# Mutating a minibinder against phosphoribosyl-AMP cyclohydrolase

The starting design is a 65-residue minibinder with an opening loop and three helices, modelled against phosphoribosyl-AMP cyclohydrolase, an enzyme of histidine biosynthesis. All structures and outcomes here are computed, with no binding measurements behind them.

Target: MSSESRSASSPVAPDDIEEGVVLRPKFDAHGLVTVVATDARTGDVLMVAFMNGEALDRTIQTGEAWYYSRSRKRLWKKGETSGHIQKVLEMRVDCDQDAVWIKVDQTGGAACHTGRHSCFYRRIDRGGDGAPVLIETDSERKFDPDKVYGK

Starting design: EKYFFAYGDKPEAFELAKKRAIKKAKEGKVGSFGFKFYYSFLKEIAKKNPKAKELLDEVEKEANQ

Computed backbone of the complex, before any changes:
Amino acid sequence: MSSESRSASSPVAPDDIEEGVVLRPKFDAHGLVTVVATDARTGDVLMVAFMNGEALDRTIQTGEAWYYSRSRKRLWKKGETSGHIQKVLEMRVDCDQDAVWIKVDQTGGAACHTGRHSCFYRRIDRGGDGAPVLIETDSERKFDPDKVYGK
Amino acid sequence: EKYFFAYGDKPEAFELAKKRAIKKAKEGKVGSFGFKFYYSFLKEIAKKNPKAKELLDEVEKEANQ
């Protein structure tokens, strides 16, 4: 039988996941946390990606966003090829520390490899027949992705 | 393989935070996100931990040079 006398009057342990002050990221079964990046000036959601422990540690150390590519199974620095790095101004965790929110200064104003400001450039909407459709909400490309990433 | 947050609130985290904060201070980067992160970590722990307080003092001495 365990003693549970700490419910109402006990101080919160420093490493308590939801109420403590210690950073203890809850990585999933693949060693990843979800990361949401927002534009620090506008509040716009720019992209959702993933960090493993090394990516998160490098992001903290450098103040520049590093992610983990699930498809390529390796670290990558956002903007290393294009010069469009994400300078981290603030980092937050969600209540159970399994997601990270970074507020960034997006160099070049384009977070998406398509050249758009945000990777969320299509809205889910109802079509004329009631079926879901995608409506492009941002068609502006701030750079030519073929020239930066391709031929 | 050894990441800062892998140590949690263990003494190894205090030493690593000091090392990284001092490196940033020597690079003239006390205003950087990374310095502020490690400095704030040490400052919070130092409220209750004399070892962390010693390490914080070392960071502050370097940052004031």

The binder's opening loop lays Tyr3 and Phe5 against the target helix containing Gly53 and Asp57, while its Asp9 pairs with target Arg24 but lies near the like-charged Asp15. From binder helix 1, Arg20 forms a salt bridge with target Asp57, and Lys24 hydrogen-bonds to the backbone of target Gln61. Binder helix 2 gathers Phe33, Phe37 and Tyr38 around target Ile60 and rests Glu44 on target Val21.

Each variant is made from, and compared with, the best design so far, called the template. Mutations always refer to the binder.

## Phe5Ile, Lys24Arg, Phe33Gln and Glu44Lys

What happens when two aromatic rings are replaced and two charged residues altered? Predicted affinity falls, and the variant cannot be placed reliably. In the template, Phe5 covers target Pro25, Phe27 and Leu56, and Phe33 reaches from target Ile60 to the strand at Val88–Met91. Losing that nonpolar coverage is a plausible cause, though the four mutations cannot be separated.

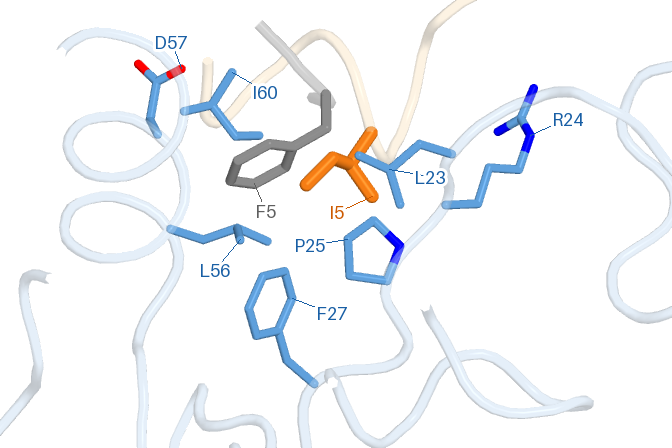
Phe5Ile overlaid on the template's pose near target Pro25, Phe27 and Leu56, with the old side chain gray, the new one orange and target residues blue. Dashes in these pictures mark polar contacts in a single prediction; the text counts only contacts that most of the models share.

## Arg20Gln

How does a neutral amide compare with arginine in helix 1? The variant ranks about the same, so the template stays. The salt bridge to target Asp57 disappears, and Gln20 only grazes target Gln61. That charge pair seems dispensable, perhaps because water competes well for such interactions.

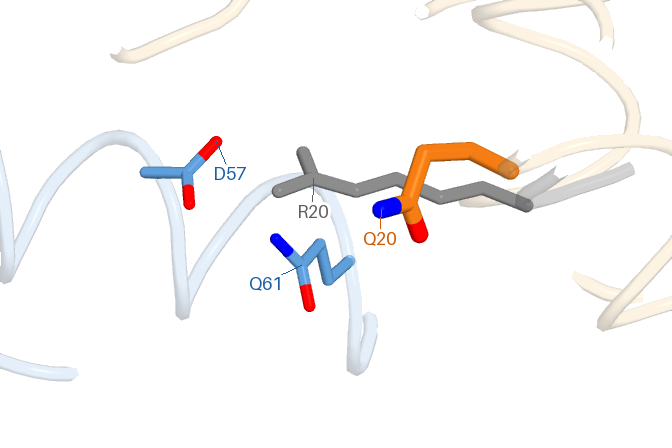
Arg20Gln beside target Asp57 and Gln61.

## Gly34Tyr and Phe37Asp

What if helix 2 gains a ring at one position and trades one for an acid at another? The calculation disfavors the pair and finds no convincing pose. Phe37 sits on target Leu23 and Ile60, a greasy surface poorly suited to a charge. Tyrosine may also crowd the spot where Gly34 skims target Ile60 and Gln61.

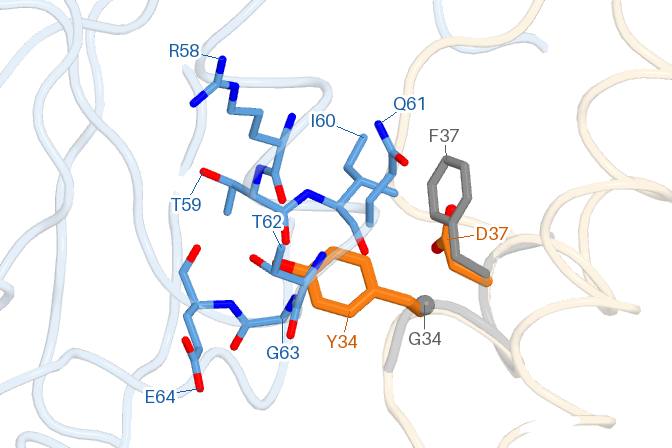
Gly34Tyr and Phe37Asp overlaid on the template's pose, near target Ile60 and Gln61.

## Gly8Asp

What does an aspartate do in place of the opening loop's glycine? Predicted affinity decreases, and the binding position becomes uncertain. Gly8 lies lightly against target Val22 and Arg24. The loop may need glycine's backbone freedom, or may resist another acid beside its own Asp9 and near target Asp15.

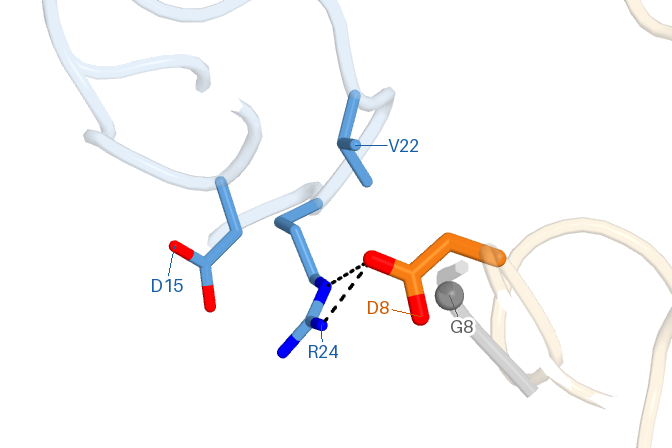
Gly8Asp with target Asp15, Val22 and Arg24.

## Arg20Ala

And if position 20 is trimmed to a methyl group? This variant ranks worse, with no dependable docking. Since glutamine gives up the same salt bridge without cost, the missing charge is an unlikely explanation. A longer or polar side chain near target Gln61 may be what counts.

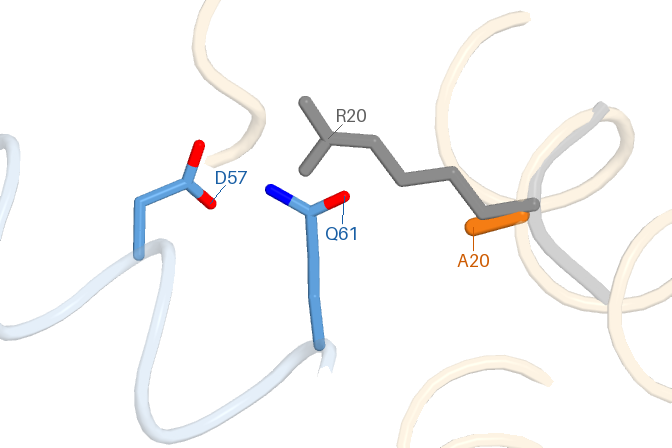
Arg20Ala overlaid on the template's pose, beside target Asp57 and Gln61.

## Phe4Arg

How does arginine fare between Tyr3 and Phe5? It is predicted to be damaging, leaving the pose unresolved. Phe4 only brushes target Asp57, which might seem to invite a positive charge. The contacts do not explain the loss; the ring may support the binder's own fold.

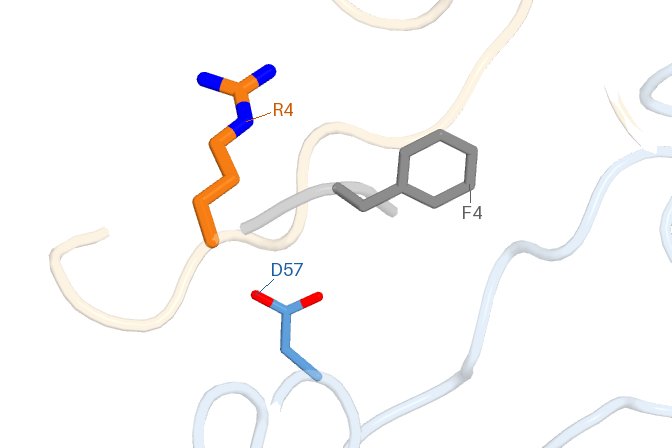
Phe4Arg overlaid on the template's pose, near target Asp57.

## Tyr3Glu, Phe5Leu, Phe33Leu and Glu44Ile

What follows when three rings give way to an acid and two leucines, and position 44 turns nonpolar? Predicted affinity falls, and no trustworthy complex emerges. Tyr3 lies against target Glu54 and Asp57, which would probably repel glutamate. The leucines remain hydrophobic but offer less surface than phenylalanine. Any of the four could contribute.

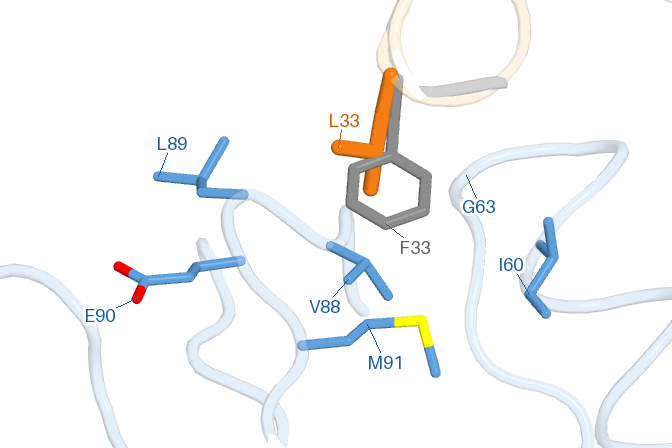
Phe33Leu overlaid on the template's pose, among target Ile60 and Val88–Met91.

## Glu44Gln

What comes of neutralizing this helix 2 acid while keeping its shape? Predicted affinity rises, and the variant becomes the template. Gln44 still rests on target Val21. Elsewhere, binder Tyr3 gains a hydrogen bond to the backbone of target Glu54, and binder Asp9 leaves target Val22. An amide may be easier than a charge to hold against valine in this acidic stretch of the target.

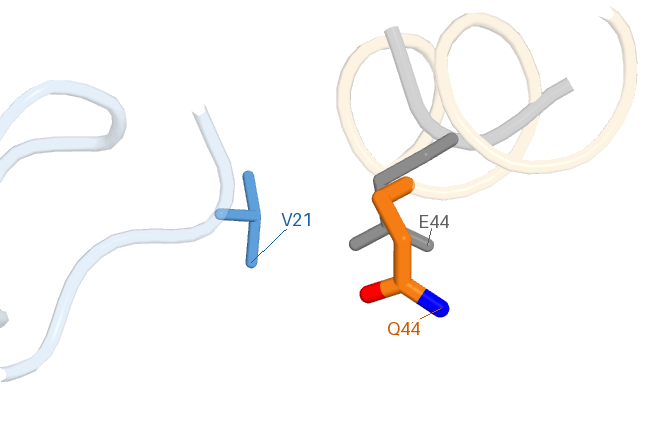
Glu44Gln against target Val21.

## Lys2Glu, Gly8Pro, Phe41Tyr and Val59Phe

What is the effect of four mutations scattered over the loop and helices 2 and 3? The set ranks worse, and its placement is doubtful. Lys2 and Val59 have no lasting target contact, while Gly8 and Phe41 just reach target Val22. Proline could distort the loop, which would fit the aspartate result at position 8, but it is not tested alone.

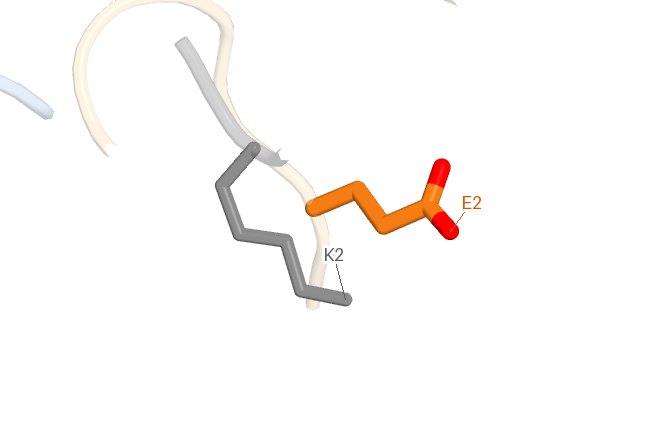
Lys2Glu, with no target residue close enough to draw.

## Arg20Gln and Gly34Pro

How does glutamine at 20 combine with proline early in helix 2? The calculation favors the pair, and both mutations enter the template. Gln20 gives up the salt bridge but stays against target Gln61. Pro34 nestles against target Gln61, Thr62 and Gly63, while binder Phe33 loses touch with Gly63. Proline often suits a helix's first turn, and its ring adds contact surface. As Arg20Gln alone made little difference, proline is the likelier contributor.

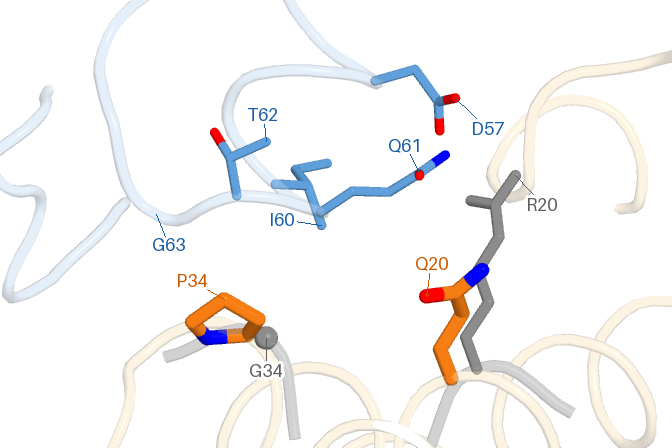
Gly34Pro and Arg20Gln, with target Asp57 and Ile60–Gly63.

## Asp9Asn, Lys24Tyr, Pro34Tyr and Tyr38Leu

What if the loop loses a charge while three helical positions change size? Predicted affinity decreases sharply, and the model cannot settle on a pose. Asparagine should ease repulsion from target Asp15. However, the other mutations replace the hydrogen-bonding Lys24, the close-fitting Pro34 and the ring of Tyr38, all of which meet target Gln61. Together they may disrupt that region.

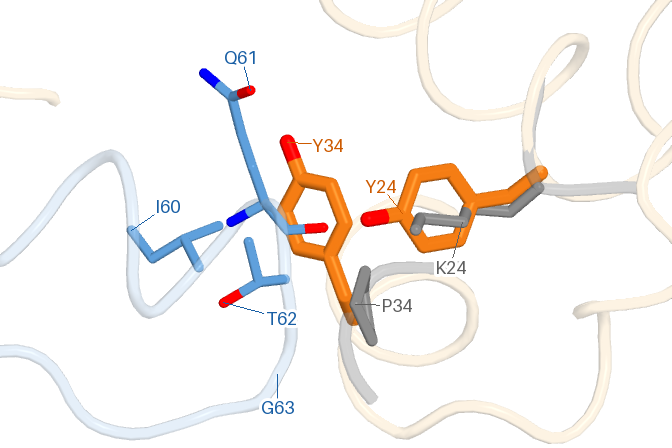
Pro34Tyr and Lys24Tyr overlaid on the template's pose, beside target Ile60–Gly63.

## Pro34Gly

What does returning to glycine at 34 do? The variant ranks far worse and has no credible pose. Glycine lacks the ring that meets target Gln61–Gly63, and it loosens the backbone. Because Gln20 is still present, this reversal isolates proline's value, although it cannot tell packing from rigidity.

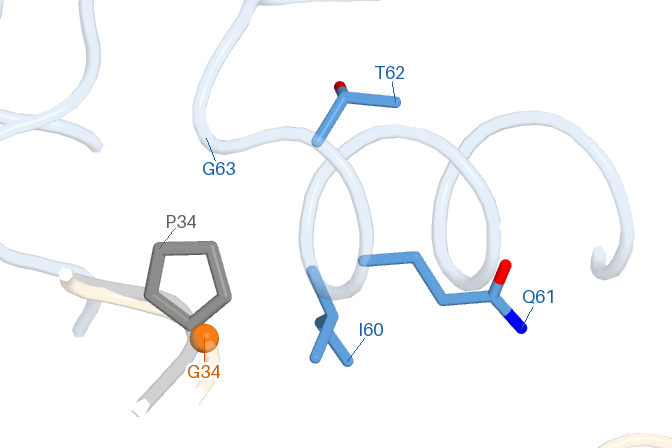
Pro34Gly beside target Ile60–Gly63.

## Asp9His and Gln20His

How do histidines perform at these loop and helix positions? They are predicted to be very damaging, with the docking left in doubt. In the template, Asp9 touches target Pro14 near Asp15, and Gln20 meets target Gln61. A stiff imidazole ring may fit poorly at either site, outweighing any relief of charge repulsion.

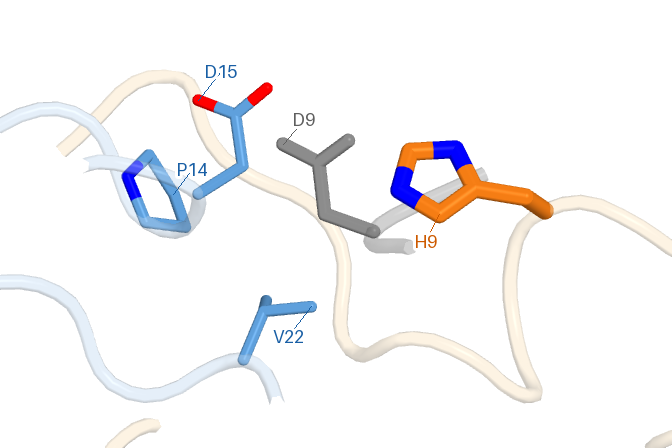
Asp9His overlaid on the template's pose, near target Pro14, Asp15 and Val22.

## Phe4Val, Gln20Thr, Phe37Trp and Tyr38Arg

What results from two small branched residues, a larger ring and a new positive charge? Predicted affinity falls steeply, and no reliable arrangement is found. Tryptophan may overfill the place of Phe37 against target Leu23 and Ile60, while arginine puts a charge where Tyr38 covers Ile60. The mutations at 4 and 20 could share the blame.

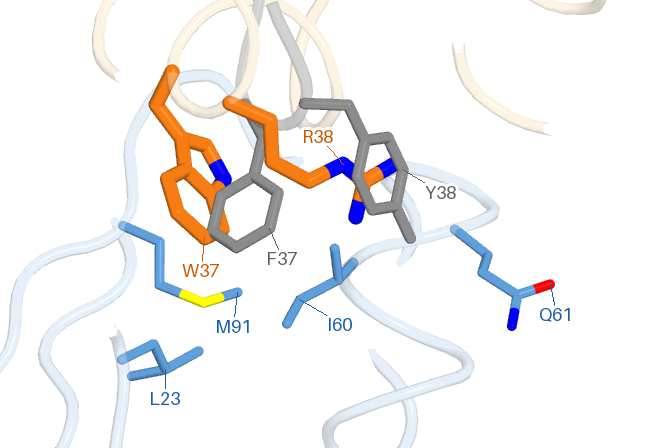
Phe37Trp and Tyr38Arg overlaid on the template's pose, near target Leu23, Ile60, Gln61 and Met91.

## Lys51Leu and Glu54Lys

What happens when two charged residues of binder helix 3 are replaced? Predicted affinity increases, and both mutations are carried forward. Neither position holds a steady contact with the target before or after, so the interface offers no explanation. An effect on the binder's fold or overall charge is possible.

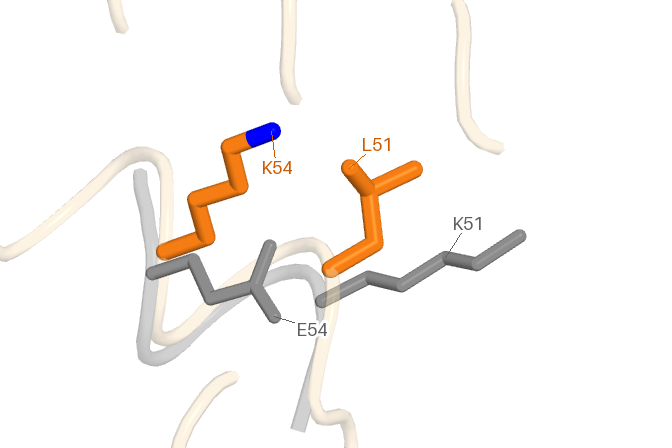
Lys51Leu and Glu54Lys, with no target residue near enough to show.

## Lys19Arg, Gln20Asn, Ile45Met and Leu55Tyr

How does the design respond to mutations across all three helices? The combination is predicted to be advantageous and becomes the template. Positions 19 and 55 stay clear of the target. The shorter Asn20 only grazes target Gln61, Met45 brushes target Val21 and Val22 but no longer Pro14, and binder Lys24 loses its hydrogen bond. These thinner contacts do not account for the gain, and no single mutation can claim it.

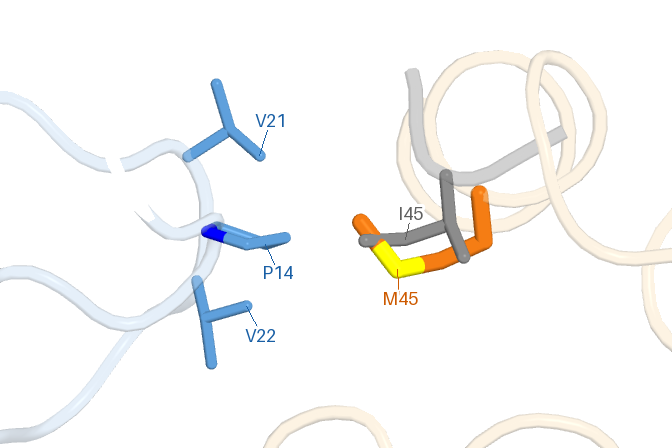
Ile45Met near target Pro14, Val21 and Val22.

## Tyr3Phe, Phe5Lys, Phe33Leu and Pro34Gln

What if two neighboring residues in helix 2 change along with two loop aromatics? The calculation strongly disfavors this variant and cannot place it with confidence. Phenylalanine lacks the hydroxyl that Tyr3 can offer to the backbone of target Glu54. Lysine brings charge to the hydrophobic site of Phe5, around target Leu23, Phe27 and Leu56. Leucine shrinks the Phe33 anchor, and glutamine removes the useful proline. Several losses probably add up.

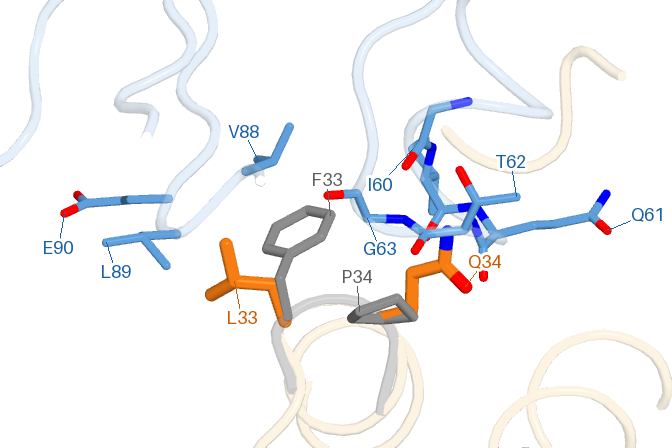
Phe33Leu and Pro34Gln overlaid on the template's pose, near target Ile60–Gly63 and Val88–Glu90.

## Glu1Gln, Asp9Phe, Glu12Ser and Lys43Ala

What comes of removing four charges, one in exchange for a ring? The variant ranks much worse. Yet Phe9 packs against target Pro14, Val21 and Val22, the repulsion from target Asp15 is gone, and binder Phe4 gains a backbone hydrogen bond to target Asp57. Binder Gln44 does lose target Val21, while positions 1, 12 and 43 make no steady contact. The contacts leave so large a drop unexplained, a reminder that extra packing need not help.

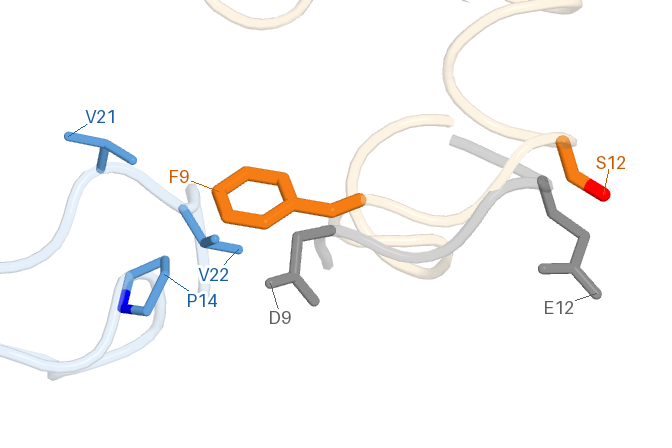
Asp9Phe and Glu12Ser, with target Pro14, Val21 and Val22.

## Lys24Leu

How does leucine compare with lysine at this helix 1 position? Predicted affinity drops by a wide margin. Lys24 now only skims target Gln61 and Thr62, and leucine makes no steady contact. So small a change hardly explains the result, though lysine's charge or reach may matter beside this polar patch.

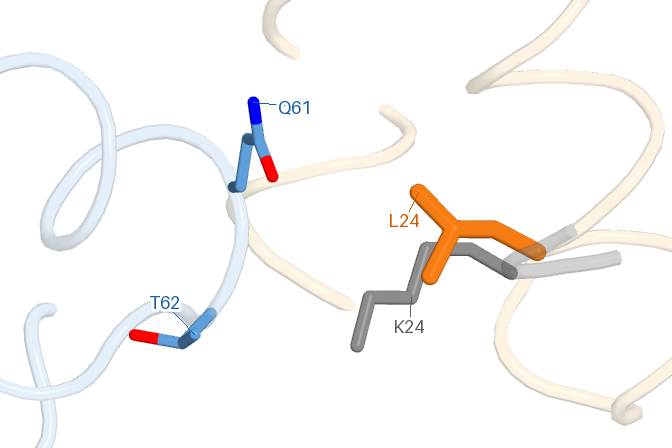
Lys24Leu near target Gln61 and Thr62.

## The final design and what the target wants

The best design is the variant that introduced Lys19Arg, Gln20Asn, Ile45Met and Leu55Tyr, which also inherits Glu44Gln, Gly34Pro, Lys51Leu and Glu54Lys. It ranks far better than the start, and its interface is predicted with confidence.

Final design: EKYFFAYGDKPEAFELAKRNAIKKAKEGKVGSFPFKFYYSFLKQMAKKNPLAKKYLDEVEKEANQ

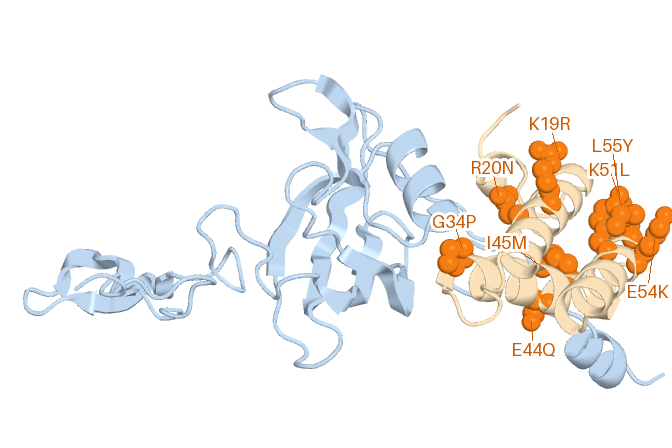
The final complex, with the target pale blue, the binder pale orange and side chains that differ from the start as orange spheres.

The predictions favor an interface carried by two aromatic groups. In the binder's loop, Tyr3 hydrogen-bonds to the backbone of target Glu54, and Phe5 covers the hydrophobic patch of target Leu23, Pro25, Phe27 and Leu56. In binder helix 2, Phe33, Phe37 and Tyr38 surround target Ile60. These rings were only replaced in combinations, so their individual importance is inferred.

Single mutations give firmer guidance. The calculation prefers binder proline at 34 against target Gln61–Gly63 and neutral glutamine at 44 against target Val21, along with keeping Phe4, Gly8 and Lys24. Binder position 20 accepts an amide without a salt bridge, but fares worse as alanine.

The predictions argue against shrinking the aromatic anchors, putting charges on the hydrophobic patches, or assuming that a lightly touching residue is free to change. Even binder Asp9, despite its like-charged neighbor on the target, is never replaced in a variant that ranks better.